Substitutions in a minibinder against a Paenibacillus MarR-type protein

The target is an HTH marR-type domain-containing protein from Paenibacillus.

Target sequence: MKEYIRGLNLIDLVSEKHKVLREKVSTDSGDPLNHTETHILAKLELHGRLSISDISRRISISRQGAQKVVNALLERGYVETVQVEGNSRDKYIALTAEGLDVCRRMLEVKQRIEQEISAKIGAEKVKLLKQLLAEDWL

Starting binder sequence: DDEIEEVREEFEEELARTQEKLSSIVAEYADSGGDDAEAEFEFEFYLYHFNLYLSLLIRVLSQ

Modelled complex:
Amino acid sequence: MKEYIRGLNLIDLVSEKHKVLREKVSTDSGDPLNHTETHILAKLELHGRLSISDISRRISISRQGAQKVVNALLERGYVETVQVEGNSRDKYIALTAEGLDVCRRMLEVKQRIEQEISAKIGAEKVKLLKQLLAEDWL
Amino acid sequence: DDEIEEVREEFEEELARTQEKLSSIVAEYADSGGDDAEAEFEFEFYLYHFNLYLSLLIRVLSQ
């Protein structure tokens, strides 16, 4: 199996590695967040607060779908509704302290996995790989 | 021949596992009434990998 995977083109190699890493993160974290929830929380961390319409647009999902996921996040206490001065008509969504904490715990899992990879293939190779992945390819 | 058989079995096991995952996603999507962005993402993700492993299995079988 490894021999056939090693011979893949760049696109399929990246996709296969993404799958392996997703499975490792899932195993090590116990899956506190799914992919859509992770994406929403990341946008809230970056932008501070967003309306349902903002979330729908930025995540490329329906407004109804965005509302449904946000309702689940509200129930779990990861986000809260906030009122913004000068815009009392719109309800905005922001991270709670617990929401920020789950984001930090997920980052810590990913950092530990990166350390494991560095121990196996070498820290300089990981540093180079990250530099190459961060470049604009297209 | 024994090495090729072992590789064939490894890919067949991976395909079966991925097919089970795809089946469970379809069931979840049906239960949600068809508006489940997470299930849609997961379906496209596992379908991609199913097709990848199938193409590799076909390559092994053509040995």

All structures and binding effects described here are computed predictions, and none has been measured.

Problem: After E42->A and Y48->L in the starting binder, does it bind the target more or less avidly?

Solution: Far less avidly, the prediction says. On the binder's second helix, E42 forms a salt bridge with target R22, and Y48 hydrogen-bonds to target D12 and S15. Neither new side chain can make such bonds, and the mutant cannot be placed reliably on the target. The lost charge pair is a plausible cause, though the two substitutions are not separated. The starting design remains the running best.

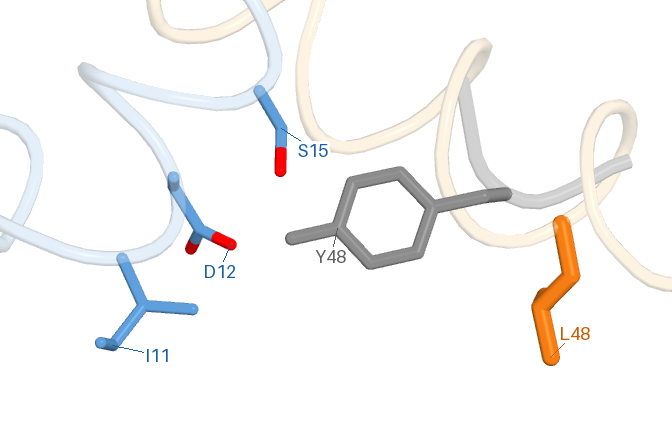
Y48->L is overlaid on the earlier pose near target I11, D12 and S15, with the old side chain gray, the new one orange and target residues blue. Each close-up shows one of several predicted models, with close polar atoms joined by dashes; the text goes by what most predictions agree on, which may be fewer bonds.

Problem: Can I order R17->K without worrying about losing binding?

Solution: Yes, binding is expected to hold about steady. R17, on the binder's first helix, pairs with target E23 but also lies near the positive target K19. Lysine makes no lasting contact, so an attraction and a repulsion may vanish together. The running best keeps R17.

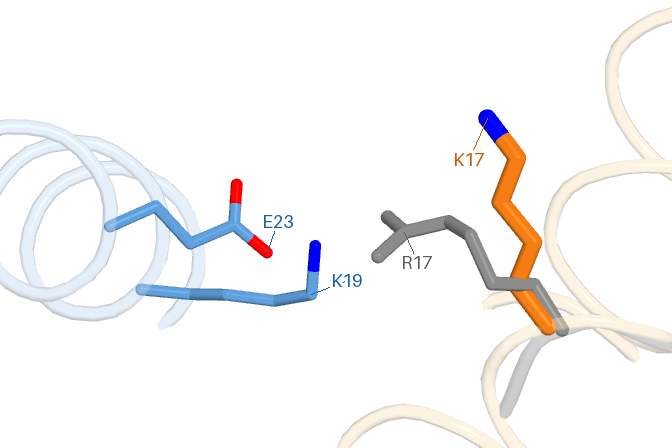
R17->K is shown with target K19 and E23.

Problem: Do A37->Q and F41->D impair binding to the target?

Solution: Yes, predicted binding is severely impaired. Early in the binder's second helix, A37 rests against target I61 and F41 against target H35. The mutant has no dependable bound position. Polar side chains may suit these packing sites poorly, but either substitution could be responsible. Neither is kept.

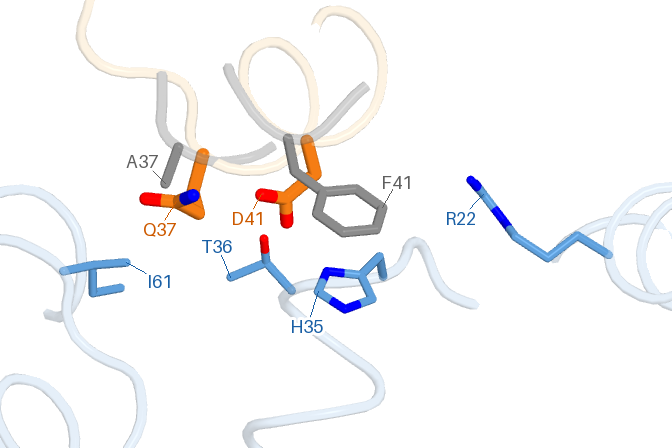
F41->D and A37->Q are overlaid on the earlier pose near target R22, H35, T36 and I61.

Problem: May I ask whether D35->G with L52->H is bad news for binding?

Solution: Yes, it is predicted to be very bad news. D35, in the binder's loop, only grazes target S62, Q64, G65 and K68, while L52 on the second helix lies against target L8 and D12. No convincing complex emerges for the mutant. Histidine may fit leucine's site badly, or glycine may loosen the loop. Both are dropped.

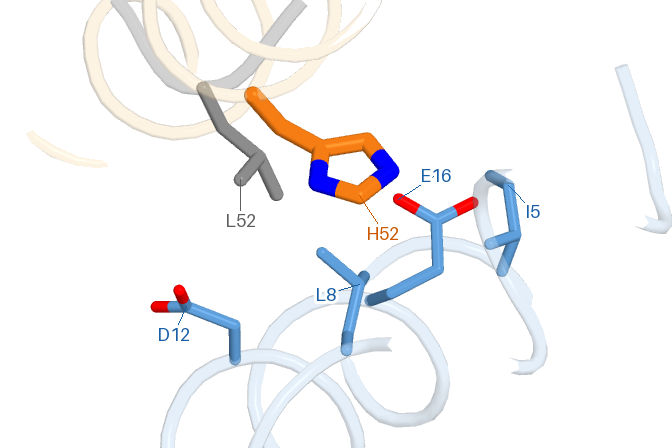
L52->H is overlaid on the earlier pose near target I5, L8, D12 and E16.

Problem: Does F41->Y leave binding unchanged?

Solution: No, predicted binding goes up. Both rings sit against target H35, so the contacts do not explain the gain. Tyrosine preserves the aromatic surface and adds a hydroxyl, which may suit these fairly polar surroundings. This mutant becomes the running best.

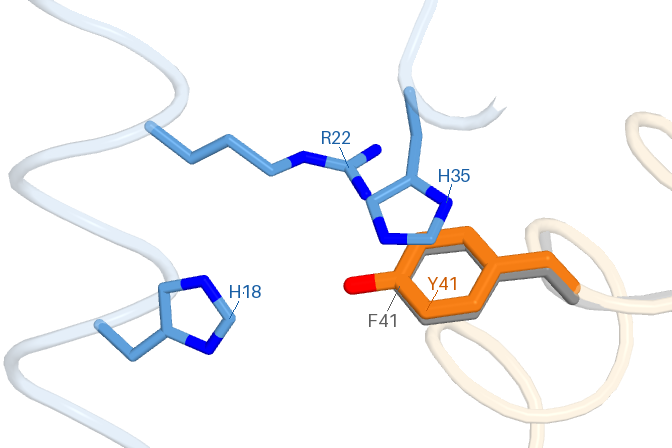
F41->Y is shown with target H18, R22 and H35.

Problem: After V7->S and E38->Q, does the binder hold the target more or less avidly?

Solution: Less avidly, as modelled. V7 on the binder's first helix touches target Y4. E38 on its second nestles against target N34, H35 and T36, hydrogen-bonding to the backbone of the last two and to the T36 side chain. The mutant's placement is uncertain. Neutral glutamine may accept those bonds less well, and serine offers less nonpolar surface than valine. The running best stands.

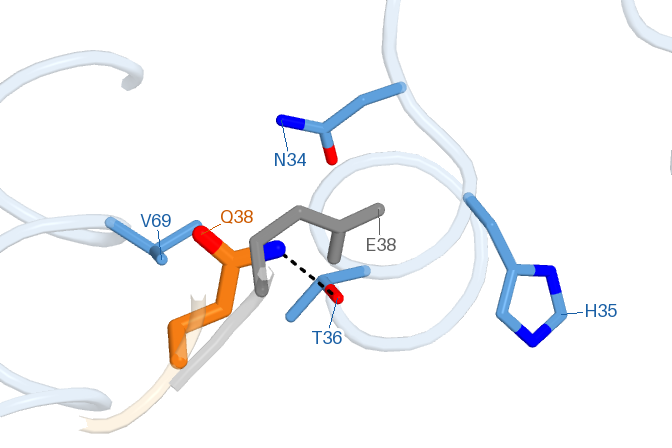
E38->Q is shown with target N34, H35, T36 and V69.

Problem: Can I order D35->L with E42->L without risking binding?

Solution: No, binding is expected to drop. Binder D35 only brushes the target, whereas binder E42 pairs with target R22, which leucine cannot do. That makes position 42 the likelier cause, although the mutant yields no trustworthy complex in which to check. Neither leucine is carried forward.

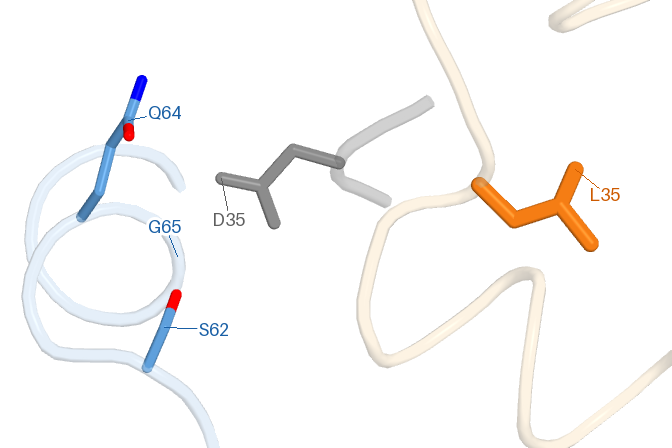
D35->L is overlaid on the earlier pose near target S62, Q64 and G65.

Problem: Do D35->Y and H49->S impair binding?

Solution: Yes, computed binding is impaired. The new loop tyrosine leans on target Q64. On the binder's second helix, S49 still touches target K19 but lacks the histidine's hydrogen bond to the backbone of target S15. Serine may be too short to reach it, though the tyrosine could also carry a cost. The mutant is set aside.

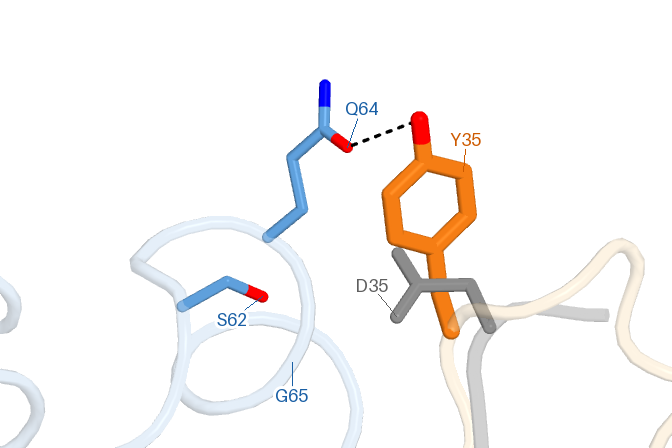
D35->Y is shown with target S62, Q64 and G65.

Problem: If you don't mind my asking, is F11->L with A37->P bad news for binding?

Solution: No, the prediction is good news. On the binder's first helix, L11 keeps the phenylalanine's contact with target Y4 and gives up target M1. Binder P37 touches target I61, as alanine does, and adds target G65. Elsewhere, binder E10 shifts from target M1 to K2, and binder L52 leaves target L8. Proline often suits the start of a helix and may steady this one, but the credit cannot be divided. Both substitutions join Y41 in the running best.

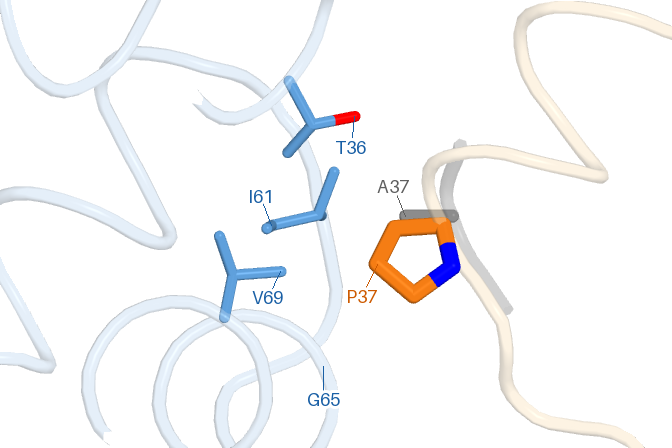
A37->P is shown with target T36, I61, G65 and V69.

Problem: Does D31->E leave binding unchanged?

Solution: No, predicted binding falls sharply. Neither acid at this position, late in the binder's first helix, keeps in contact with the target. Elsewhere, binder V7 and E10 lose contacts with target E3, while binder Y46 and Y53 gain packing against target K19. These shifts do not clearly explain so large a loss. The running best is unchanged.

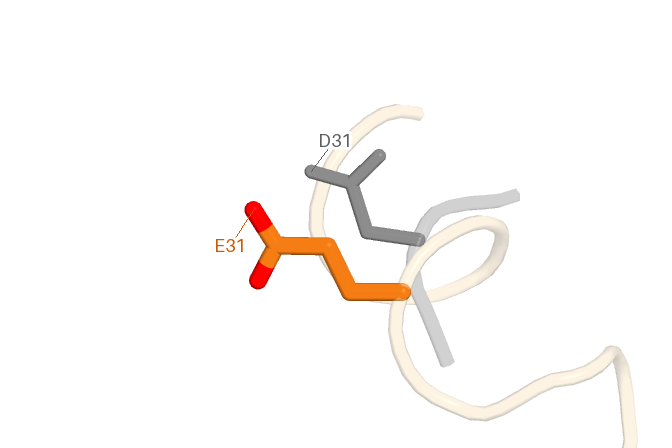
D31->E is shown, with no target residue close enough to draw.

Problem: After V7->R and Y41->K, does the binder bind more or less avidly?

Solution: Far less avidly, by the prediction. Binder V7 lies against target E3 and Y4, and binder Y41 against target H35. With long, positive side chains at both sites, the mutant finds no well-defined bound position. Losing the ring at 41 or crowding position 7 could account for this. Neither substitution is kept.

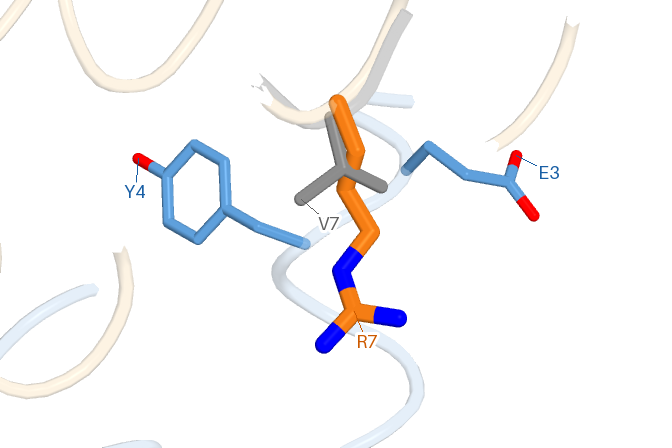
V7->R is overlaid on the earlier pose near target E3 and Y4.

Problem: Can I order V7->A, I25->T, D31->E and Y48->P together without worrying about losing binding?

Solution: Yes, binding is predicted to improve. Binder A7 keeps the valine's contact with target E3 but not Y4. Positions 25 and 31 on the first helix have no lasting target contact before or after, and P48 forfeits the tyrosine's hydrogen bonds to target D12 and S15. Meanwhile, binder P37 trades target I61 for K68 and V69.

The contacts do not readily explain the gain, especially as proline tends to disturb the middle of a helix and D31->E fares badly alone. The binder may settle onto the target a little differently. All four substitutions enter the running best, with none credited individually.

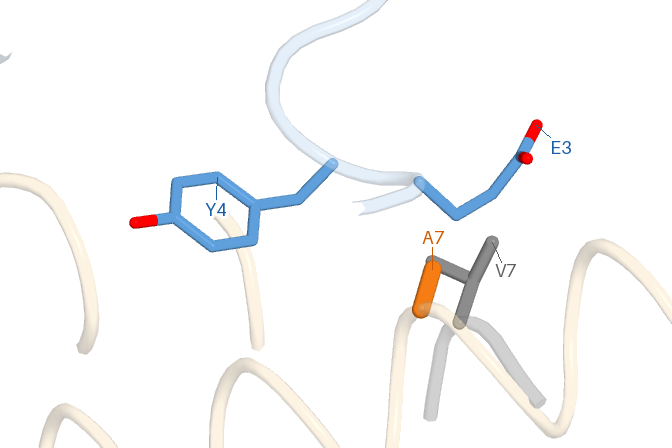
V7->A is shown with target E3 and Y4.

Problem: Do L11->M, E13->W, P37->E and E44->Y impair binding?

Solution: Yes, modelled binding is greatly impaired. Binder M11 keeps target Y4 and adds M1. Binder E37 exchanges the proline's contacts with target G65, K68 and V69 for packing against I61 and a hydrogen bond to S62. Binder position 13 stays out of contact, and position 44 loses a faint touch on target S60. Removing the rigid proline may matter, but it is not tested alone. All four are dropped.

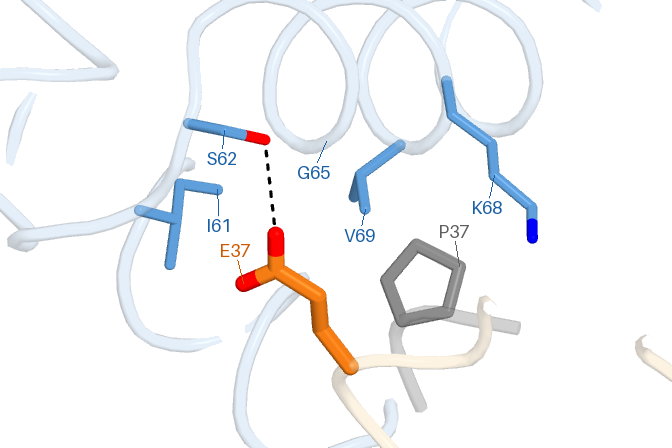
P37->E is shown with target I61, S62, G65, K68 and V69.

Problem: May I ask whether E3->N, E38->D, Y41->F and E42->M in the binder are bad news for binding?

Solution: Yes, very bad news in the prediction. The shorter binder D38 still bonds to the backbone of target H35 but loses target T36. In the running best, Y41 hydrogen-bonds to target H39, whereas F41 only rests against target R22 and H35. Binder M42 loses both the salt bridge to target R22 and a hydrogen bond to target H35, and binder N3 no longer touches target E3. The thinner polar network around target H35 is a likely cause. The running best stands.

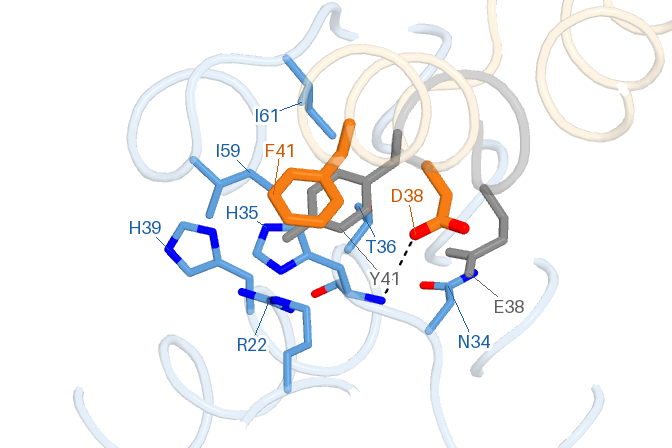
Y41->F and E38->D are shown with target R22, N34, H35, T36 and H39 among their neighbours.

Problem: Does A7->S leave binding unchanged?

Solution: No, computed binding goes down. Binder A7 sits against target E3, which serine scarcely reaches, and binder E3 and E6 also lose their packing there. Serine is more polar and less inclined to form a helix, so it may loosen this end of the binder. Alanine stays.

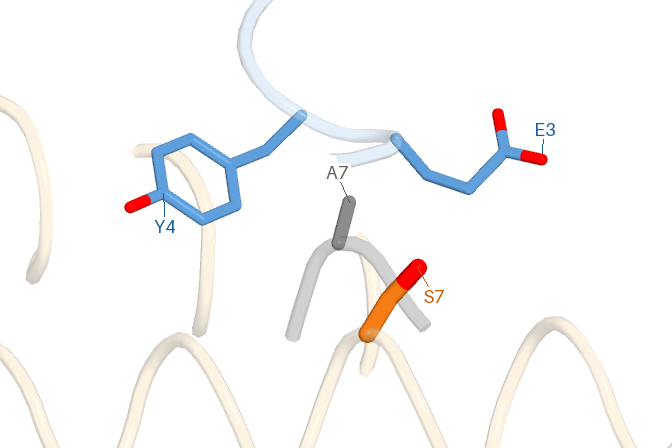
A7->S is shown with target E3 and Y4.

Problem: After L52->Y, does the binder bind the target more or less avidly?

Solution: Far less avidly, as computed. In the running best, L52 fits against target D12 and E16, while the mutant cannot be positioned with any certainty. A rigid ring with a polar group may fit this site poorly, which would agree with the earlier mutant containing L52->H. Leucine stays.

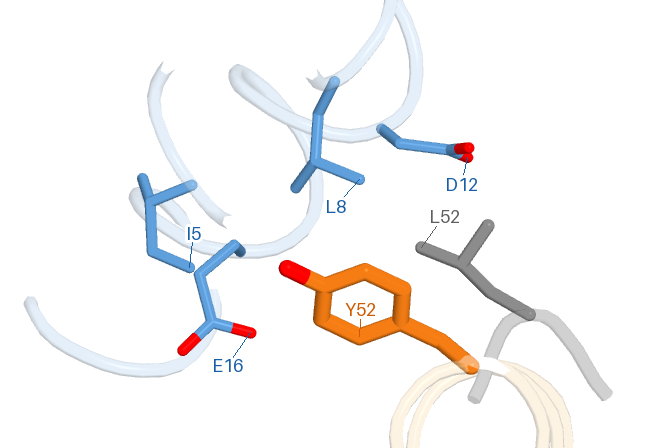
L52->Y is shown with target I5, L8, D12 and E16.

Problem: Can I order E9->R with F50->Y without fear of losing binding?

Solution: No, binding is expected to drop steeply. Neither E9 on the binder's first helix nor F50 on its second holds a target contact, and the mutant gives no reliable complex, so contacts offer no explanation. An effect on the binder's own fold or charge is possible. Neither substitution is carried forward.

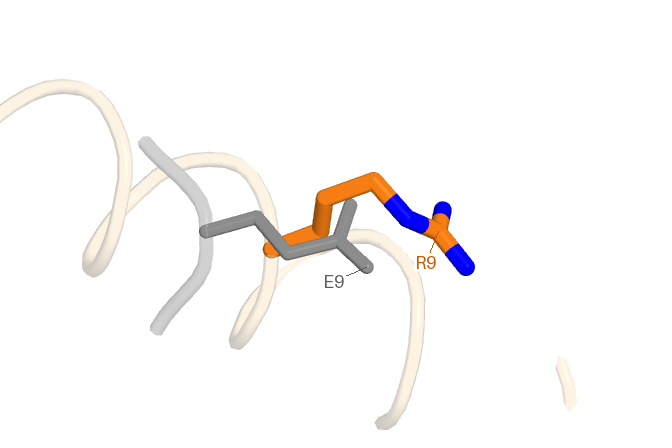
E9->R is overlaid on the earlier pose, with no target residue close enough to draw.

Problem: Do E38->N, F45->D, Y46->W and Y53->L impair binding?

Solution: Yes, predicted binding suffers heavily. All four sit on the binder's second helix. E38 bonds to target H35 and T36, and F45 lies across target H18, K19 and R22. Y46 hydrogen-bonds to target E23, and Y53 to target E16 and K19. The mutant has no credible bound position, perhaps because so much of the binding face changes at once. The running best is retained.

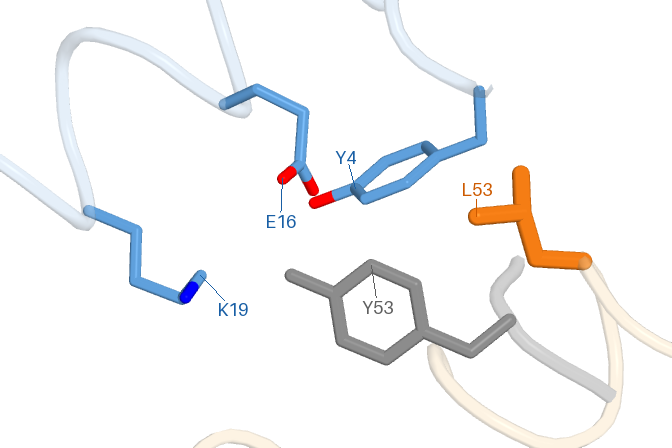
Y53->L is overlaid on the earlier pose near target Y4, E16 and K19.

The best design overall carries V7->A, F11->L, I25->T, D31->E, A37->P, F41->Y and Y48->P. It is predicted to bind far better than the start, and its interface is modelled with confidence.

Final binder sequence: DDEIEEAREELEEELARTQEKLSSTVAEYAESGGDDPEAEYEFEFYLPHFNLYLSLLIRVLSQ

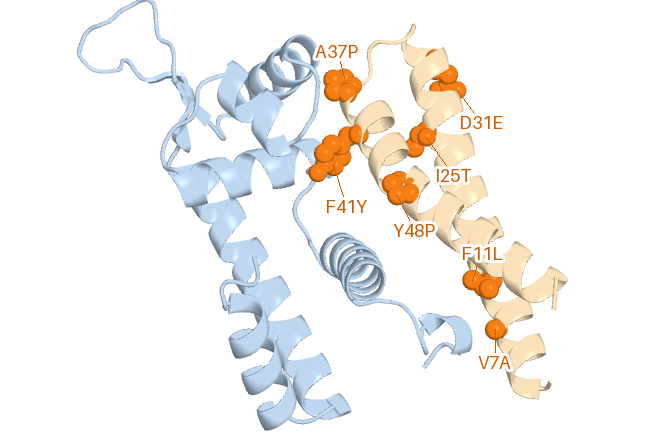
The whole final complex is shown with the target pale blue, the binder pale orange and the side chains that differ from the start as orange spheres.

The predictions favor a binder whose second helix brings acids and aromatic rings to the region around target H35. They favor glutamate at 38 for target H35 and T36, glutamate at 42 for target R22, and tyrosine at 41, which reaches target H39 in the final design. F41->Y is the only substitution shown to help on its own. Further along, binder F45, Y46, H49 and Y53 surround target K19, and leucine is preferred at 52, beside target D12 and E16.

At the edges, the predictions favor compact nonpolar side chains: proline at 37 against target G65, K68 and V69, leucine at 11 against target Y4, and alanine over serine at 7 against target E3. The hydrogen bonds of binder Y48 are dispensable, at least in the final combination.

The predictions disfavor shortening or neutralizing the binder's glutamates at 38 and 42, putting a charge at 41, or placing a polar ring at 52. Most of these preferences are inferred from grouped substitutions. Positions away from the interface also call for care, since D31->E sharply lowers predicted binding alone yet belongs to the best design.